Researcher: The target is an anti-sigma factor antagonist from Streptomycetaceae, with this sequence: MSTLGINVSEAPPRTTIALTGELDLETCPQVTTVTDELRLRGTTLRVDLSGVTFIGSTSLNMLLSLRLRAEAEGGTLELTGLQHQAERVLALTGTRDLFRILPSVPPVAPGVVGACC

The binder is a nanobody, which starts as: EVQLQASGGGLVQAGGSLRLSCAASGRTISSYHMAWFRQAPGKEREFVTAIFAGVNATSYTDSVKGRFTISRDNAKNTVYLEMNSLKPEDTAVYYCATVPAGRRFFQSDPADYDYWGQGTQVTVSS

A model of the two together, with the target as the first chain:
């Protein structure tokens, strides 16, 4: 059973959506439901994938569609927190250059230091 | 029309915990995004947290992440705010607010919310 947690953080002109869990056919519509509620004009929408260890064609299509919508509405889409598997998928599909991708620092071992923004 | 009643405030020492409730009447809240705002003396009303209708999605302002938890009980038509590790800077009147799902909004903008509860006072002593 796929589960996904979604955390939305507004810090104008940026809105960050942090995703934790599985991003697949069952859960991608939950992300779309949230982003459909967001006003994107004049904002940078950042999708934080640091809690997502695997992406496939469904999640890639969702991210591509979200990029197009953000640009159509006068905003932008950024990705951050891509893990190794996600980086490979973007490279193998030739889609990496379609996204604005921010460098990220992987979290260190839990219990001492968390992820730093 | 939705009527909101916030309750559960009080006086607590730093490091303590409180649970706020926002009971709704008039309509069911299952199709509403629900939020908590707070206003300290002499300051603007500021966003604290929100819970989206219909999905597992929440939002927290940075200063409360890891300490506050928003939850919803649709059967009781009530939203809760569990506040742990309270600090003197959390002292404020806390307000709950709603906006119908299906409307684009900035969750941190009080002007985007349709219905507001009367506040409940939270005082954190040092």
């Amino acid at each position: 059973m796929s589960t996904l947690g979604i955390n939305v953080s507004e810090a104008p002109p940026r809105t960050t959506i942090a995703l934790t869990g599985e991003l697949d056919l069952e859960t991608c519509p939950q992300v779309t439901t949230v982003t459909d509620e967001l006003r994107l004009r004049g904002t940078t929408l950042r999708v934080d994938l640091s809690g997502v260890t695997f992406i496939g064609s469904t999640s890639l299509n969702m991210l591509l569609s979200l990029r197009l919508r953000a640009e159509a509405e006068g905003g932008t889409l950024e990705l951050t927190g891509l893990q190794h598997q996600a980086e490979r998928v973007l490279a193998l599909t030739g889609t990496r250059d379609l996204f604005r991708i921010l460098p990220s620092v992987p979290p260190v071992a839990p219990g001492v230091v968390g992820a730093c923004c | 029309e939705v009527q909101l009643q916030a309750s559960g405030g009080g006086l607590v020492q730093a490091g303590g915990s409180l649970r706020l409730s926002c009971a709704a009447s008039g309509r069911t809240i299952s199709s509403y995004h629900m939020a908590w705002f707070r206003q300290a003396p002499g300051k603007e009303r500021e966003f604290v947290t929100a819970i989206f209708a219909g999905v597992n999605a929440t939002s927290y302002t940075d200063s409360v992440k890891g300490r506050f938890t928003i939850s919803r009980d649709n059967a009781k038509n009530t939203v809760y705010l569990e506040m742990n590790s309270l600090k003197p800077e959390d002292t404020a009147v806390y307000y709950c607010a709603t906006v119908p799902a299906g409307r684009r909004f900035f969750q941190s903008d009080p002007a985007d919310y349709d219905y507001w509860g009367q506040g409940t006072q939270v005082t954190v002593s040092s």

Where do they meet?

Modeller: All the structures and outcomes here are computed, with effects on binding judged from predicted complexes rather than measured. Numbering runs sequentially along each chain, without an antibody scheme.

The nanobody's CDR2 lies along a target strand, where binder Asn56, Thr58 and Ser59 hydrogen-bond to the backbone of target Leu4, Ile6 and Val8. CDR3 reaches target Glu10 on that strand, Glu37 on a neighbouring helix and Arg39 in the loop beyond it. Binder His33, in CDR1, also meets Glu37.

Researcher: What does F106Y do in the binder's CDR3?

Modeller: It comes out about level in the prediction, so the parent sequence, meaning the best design so far, stays as it is. Phe106 rests against target Glu10, Arg39 and Thr43. Tyrosine keeps Glu10 and Arg39 but loses Thr43, and its hydroxyl finds no hydrogen-bond partner on the target.

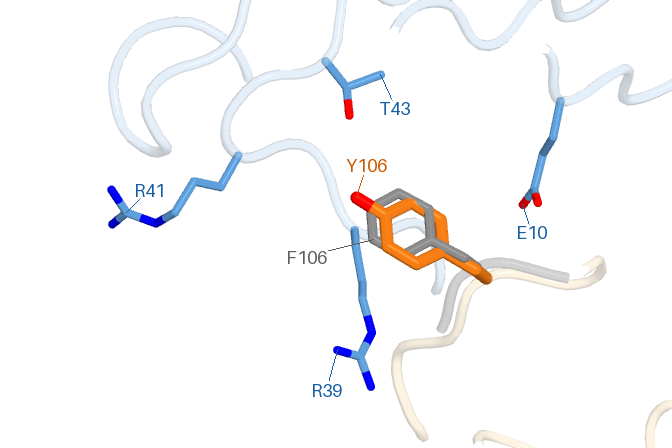
F106Y beside target Glu10, Arg39, Arg41 and Thr43, with the old side chain gray, the new one orange and target residues blue. The close-ups each come from a single predicted structure, whose polar contacts are dashed; the discussion ignores those that don't recur across predictions.

Researcher: And F52M, in CDR2?

Modeller: The prediction puts it roughly even with the parent sequence, and it is not kept. Phe52 touches target Val8 and Val34, while the more flexible methionine touches Val34 and Glu37. Binder Asn56 also loses its hydrogen bonds to target Leu4 and Ile6, at no evident net cost.

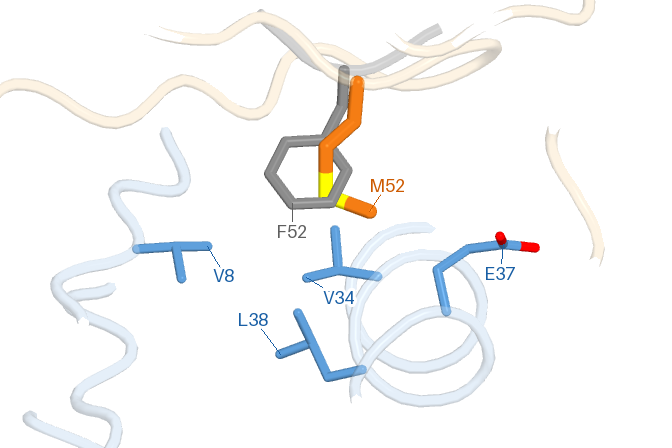
F52M with target Val8, Val34, Glu37 and Leu38.

Researcher: How does A57N/G102S fare, with changes in CDR2 and CDR3?

Modeller: This mutant comes out far behind in the prediction. In the parent sequence, Ala57 sits against target Ile6, and the Gly102 backbone hydrogen-bonds to target Glu37. The mutant cannot be placed reliably on the target. A larger, polar residue may suit Ile6 poorly, or the loop may need glycine's flexibility, but the effects cannot be separated.

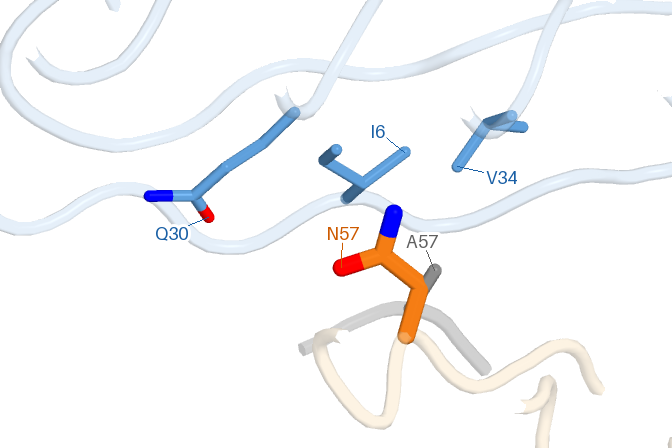
A57N laid onto the earlier design's pose, near target Ile6, Gln30 and Val34.

Researcher: What about Q107Y, in CDR3?

Modeller: It falls well behind in the prediction and is dropped. Gln107 touches target Val8 and Glu10, bonding to Glu10 through its own backbone. Tyrosine hydrogen-bonds to the target backbone from Val8 to Glu10 and reaches Leu38, as does binder Phe52, while binder Phe106 leaves target Thr43. These richer contacts do not explain the loss, though the ring may be awkward to accommodate.

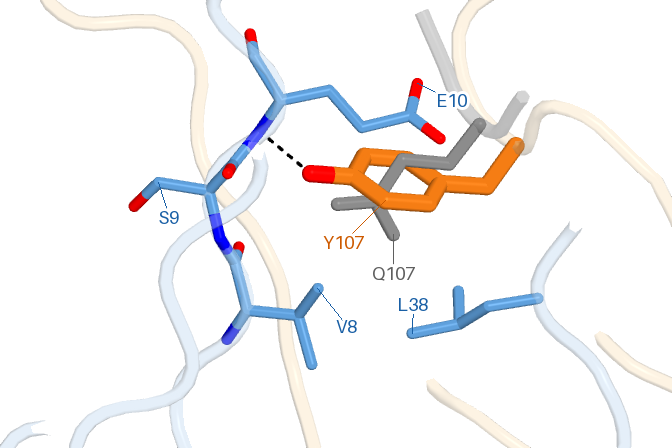
Q107Y with target Val8, Ser9, Glu10 and Leu38.

Researcher: What happens with D112G, further along CDR3?

Modeller: That comes out ahead in the prediction and becomes the parent sequence. Asp112 forms a salt bridge with target Arg39, whereas glycine has no lasting contact with the target. Elsewhere, binder Phe52 gains contact with target Glu37 and Leu38. Glycine may let the loop settle in a way that outweighs the lost charge pair.

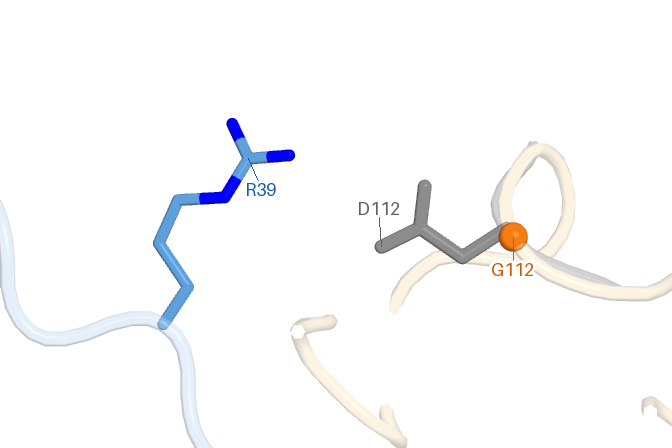
D112G beside target Arg39.

Researcher: On that background, what does A57P/R103Q do?

Modeller: The prediction leaves it far behind. Ala57 touches target Ile6, and the backbone of Arg103 in CDR3 bonds to target Glu37, but the mutant has no dependable binding position. Proline restricts the backbone and could disturb the pairing of CDR2 with the target strand, although R103Q may contribute too.

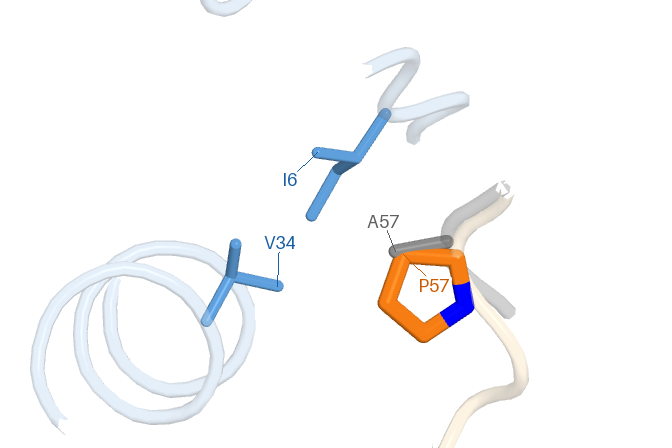
A57P laid onto the earlier design's pose, near target Ile6 and Val34.

Researcher: And H33Y/R103K, in CDR1 and CDR3?

Modeller: It comes out behind in the prediction, so neither change is kept. Lys103 preserves the backbone hydrogen bond to target Glu37. His33 both touches and hydrogen-bonds to that glutamate, while Tyr33 makes no consistent target contact, and binder Phe52 loses target Leu38. That points toward the loss of histidine, without isolating it.

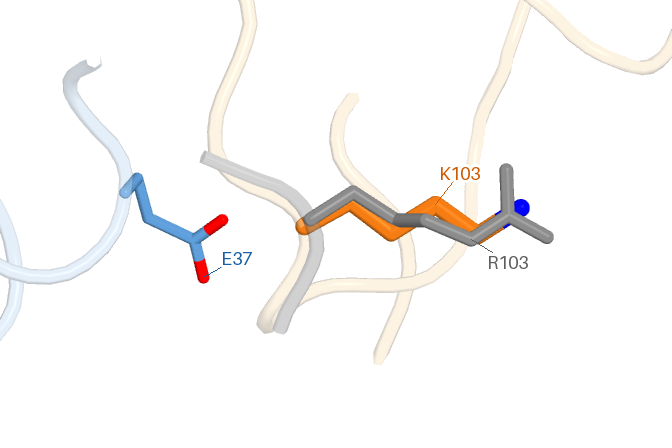
R103K beside target Glu37.

Researcher: How does F52Y compare?

Modeller: This one moves ahead in the prediction and joins D112G in the parent sequence. Phe52 here touches target Val8, Val34, Glu37 and Leu38, and tyrosine keeps only the valines. Binder Arg103 also loses its bond to Glu37, binder Arg104 leaves Leu38, and binder Phe106 leaves target Glu10. An aromatic ring still suits the nonpolar valines, but the contacts do not account for the gain.

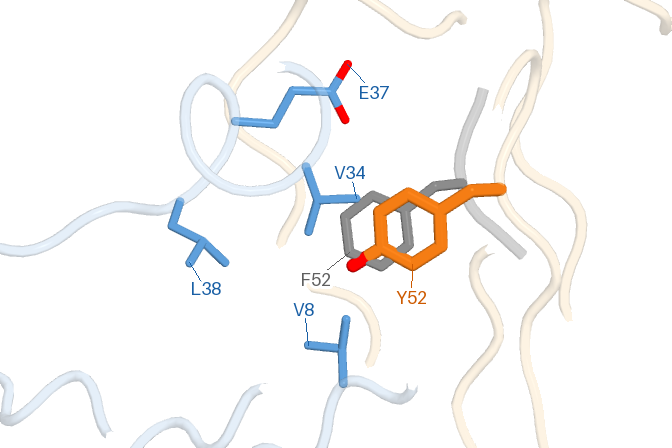
F52Y with target Val8, Val34, Glu37 and Leu38.

Researcher: What of the neighbouring CDR3 changes F106R/Q107V?

Modeller: Together they come out ahead in the prediction, and both are carried forward. Phe106 lies against target Arg39, whereas Arg106 hydrogen-bonds to target Thr43. Val107 keeps the contact that glutamine has with target Glu10 and adds a backbone hydrogen bond to it. Arginine's polar reach and valine's preference for an extended backbone could each help, so neither gets the credit alone.

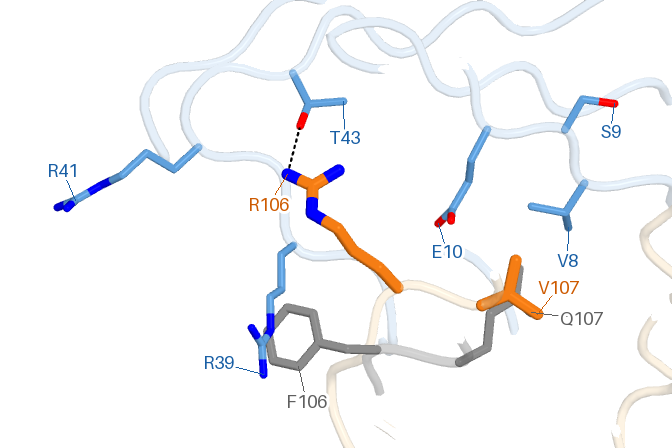
F106R/Q107V with target Val8, Ser9, Glu10, Arg39, Arg41 and Thr43.

Researcher: What does S59F do in CDR2?

Modeller: It lands far behind the parent sequence in the prediction. Ser59 fits against target Val8 and hydrogen-bonds to its backbone. With phenylalanine, no trustworthy arrangement of the complex emerges. The ring cannot replace serine's hydroxyl and probably crowds the strand as well.

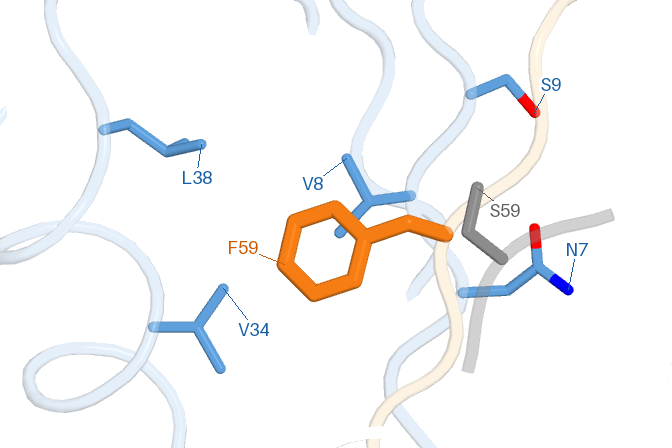
S59F with target Asn7, Val8, Ser9, Val34 and Leu38.

Researcher: And Y32H/V107P, in CDR1 and CDR3?

Modeller: The pair comes out about level in the prediction and is not adopted. Neither residue at binder position 32 holds a target contact. Pro107 still touches target Glu10 but loses the backbone hydrogen bond, as expected without an amide hydrogen. Binder Arg106 gains a salt bridge to Glu10 while binder Arg104 loses its bridge to target Glu73, so gains and losses may cancel.

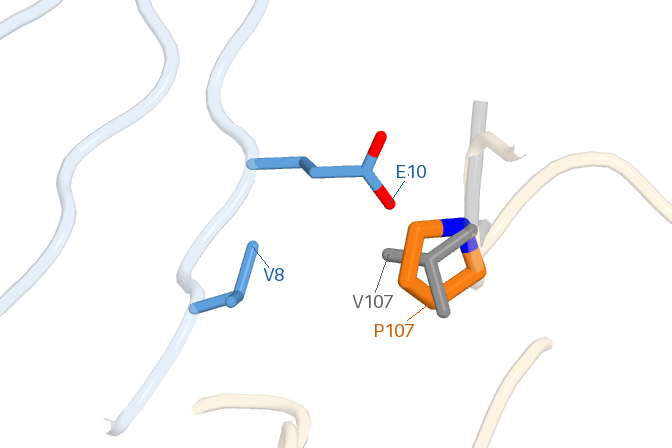
V107P beside target Val8 and Glu10.

Researcher: Where does S59G/R103L come out?

Modeller: Far behind in the prediction. Gly59 loses the hydrogen bond to target Val8 and only grazes that residue. Binder position 103 has just marginal contact with target Glu37, whether arginine or leucine. The missing serine is the likelier cause, though the changes come together.

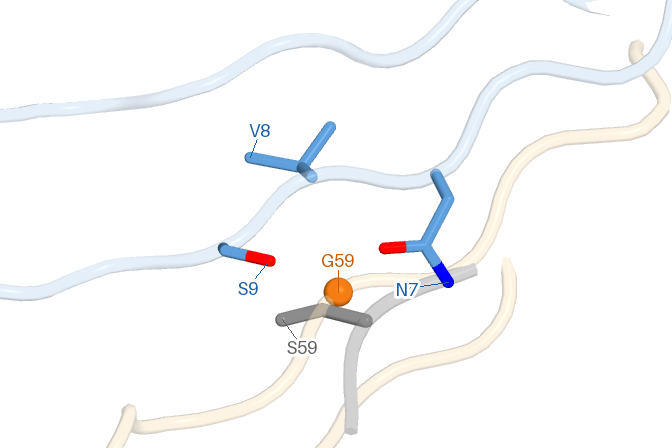
S59G with target Asn7, Val8 and Ser9.

Researcher: How about S108P, in CDR3?

Modeller: In the prediction it comes out behind by a wide margin. Ser108 hydrogen-bonds to target Glu10 through both backbone and side chain, while proline can donate from neither and merely touches it. Binder Tyr60 gains backbone bonds to target Val8 and Glu10, and binder Phe47 reaches Glu10. However, binder Ser59 loses its bond to Val8, and binder Arg104 loses its bond to target Asp36 and its contact with Glu37. The new contacts apparently do not compensate.

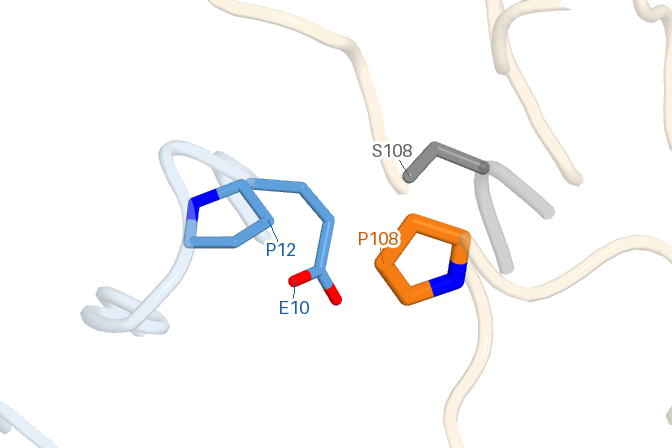
S108P beside target Glu10 and Pro12.

Researcher: What happens with N56D, in CDR2?

Modeller: The mutant drops far behind in the prediction, and its placement on the target is uncertain. Asn56 hydrogen-bonds to the backbone of target Leu4 and pairs backbone to backbone with target Ile6. Aspartate has a similar shape but trades a hydrogen-bond donor for a negative charge, probably a poor match for a backbone carbonyl.

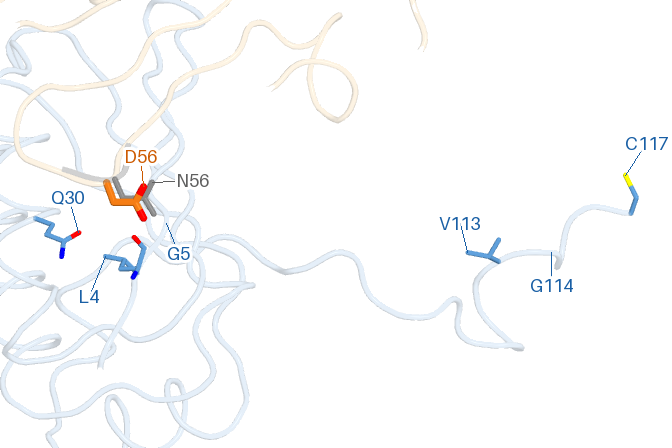
N56D with target Leu4, Gly5, Gln30, Val113, Gly114 and Cys117.

Researcher: And T28D/V107F, in CDR1 and CDR3?

Modeller: The prediction places it behind the parent sequence. Binder position 28 has no stable target contact before or after. Phe107 keeps valine's backbone bond and contact with target Glu10 and spreads onto Val8 and Ser9. As with Q107Y, an aromatic ring adds contact in a mutant that fares worse, though T28D may play a part.

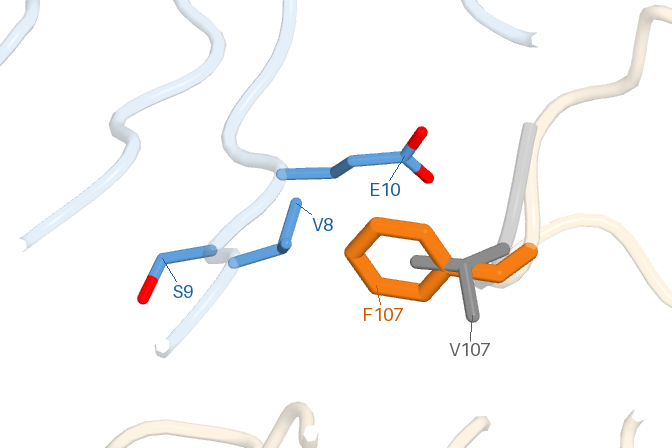
V107F with target Val8, Ser9 and Glu10.

Researcher: How does S59V fare?

Modeller: It comes out a long way behind in the prediction. Valine touches target Val8 as serine does, but cannot make the side-chain hydrogen bond to its backbone. This suggests that nonpolar contact alone is not enough here.

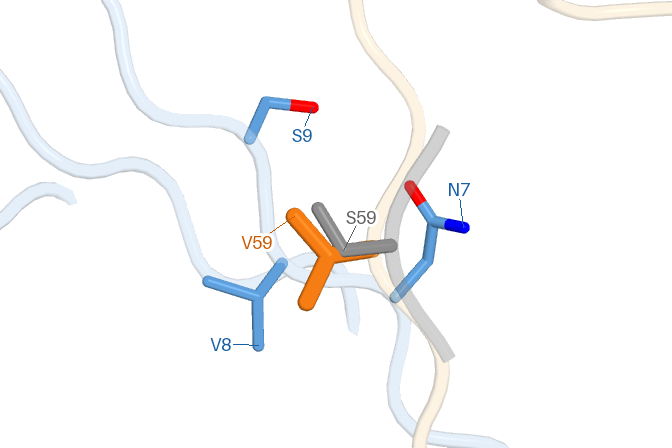
S59V with target Asn7, Val8 and Ser9.

Researcher: And S59P?

Modeller: That too is far behind in the prediction, with no reliable docked arrangement. Proline lacks the hydroxyl that Ser59 offers to target Val8, and its ring may also distort CDR2 where it follows the strand.

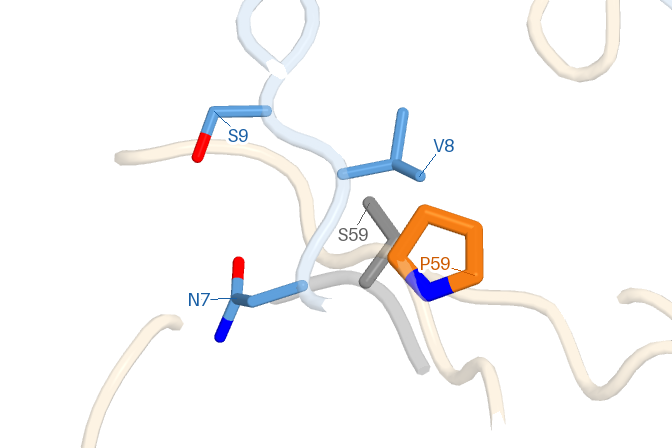
S59P with target Asn7, Val8 and Ser9.

Researcher: What does V55T do in CDR2?

Modeller: It comes out well behind in the prediction and is not kept. Val55 leans on Gln30 and Thr33 of the target helix, while threonine shifts to Thr33 and Val34. Binder Asn56 loses its bonds to target Leu4 and Ile6, and binder Phe105 no longer nestles against target Glu37. Binder Arg104 does gain target Leu38, and binder Arg106 gains target Glu10 and Pro12. Replacing a methyl with a hydroxyl may unsettle the wider fit, since F52M loses the same Asn56 bonds without falling behind.

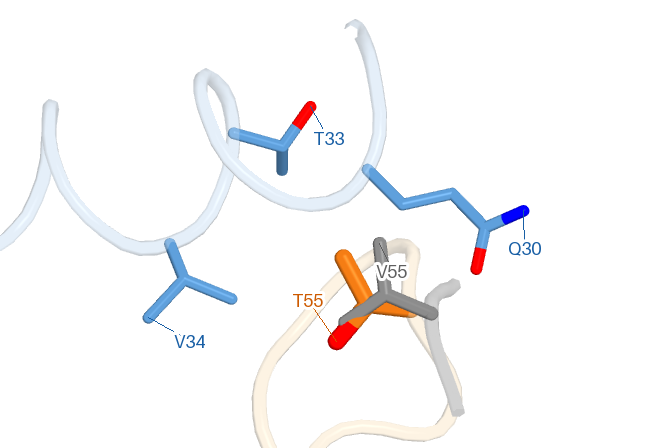
V55T with target Gln30, Thr33 and Val34.

Researcher: Which design is best overall?

Modeller: The one carrying F52Y/F106R/Q107V/D112G. It comes out far ahead of the starting nanobody in the prediction, and its interface is modelled with confidence. Its sequence is: EVQLQASGGGLVQAGGSLRLSCAASGRTISSYHMAWFRQAPGKEREFVTAIYAGVNATSYTDSVKGRFTISRDNAKNTVYLEMNSLKPEDTAVYYCATVPAGRRFRVSDPAGYDYWGQGTQVTVSS

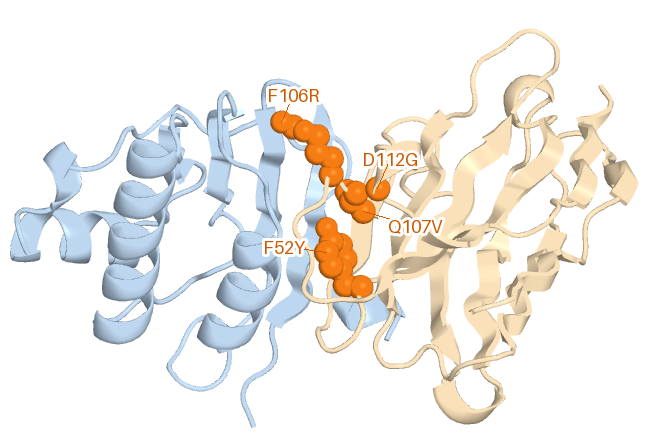
The whole final complex, with the target pale blue, the binder pale orange and the side chains that differ from the start as orange spheres.

Researcher: So what does this target want from a binder?

Modeller: The predictions favor a CDR2 that pairs with the target strand from Leu4 to Val8, with nonpolar Val55 against the helix, a neutral amide at Asn56, probably a small residue at 57, and backbone bonds from Thr58. Ser59 supplies a small hydroxyl-bearing side chain, and every mutant replacing it falls far behind. Beside target Val8, binder position 52 does best as tyrosine.

Around target Glu37, the favored design keeps binder His33 and the backbone bonds of Gly102 and Phe105, with binder Arg104 reaching target Asp36 and Glu73. Near target Glu10, it has binder Ser108 as a hydrogen-bond donor and compact Val107, paired with Arg106, which reaches target Thr43. Glycine is preferred to aspartate at binder position 112.

The predictions argue against aromatic rings at binder position 107, aspartate at 56, threonine at 55, and proline at 59, 108 and possibly 57. Extra contacts alone are a poor guide to predicted binding here, and preserving the close fit along the target strand appears to matter more.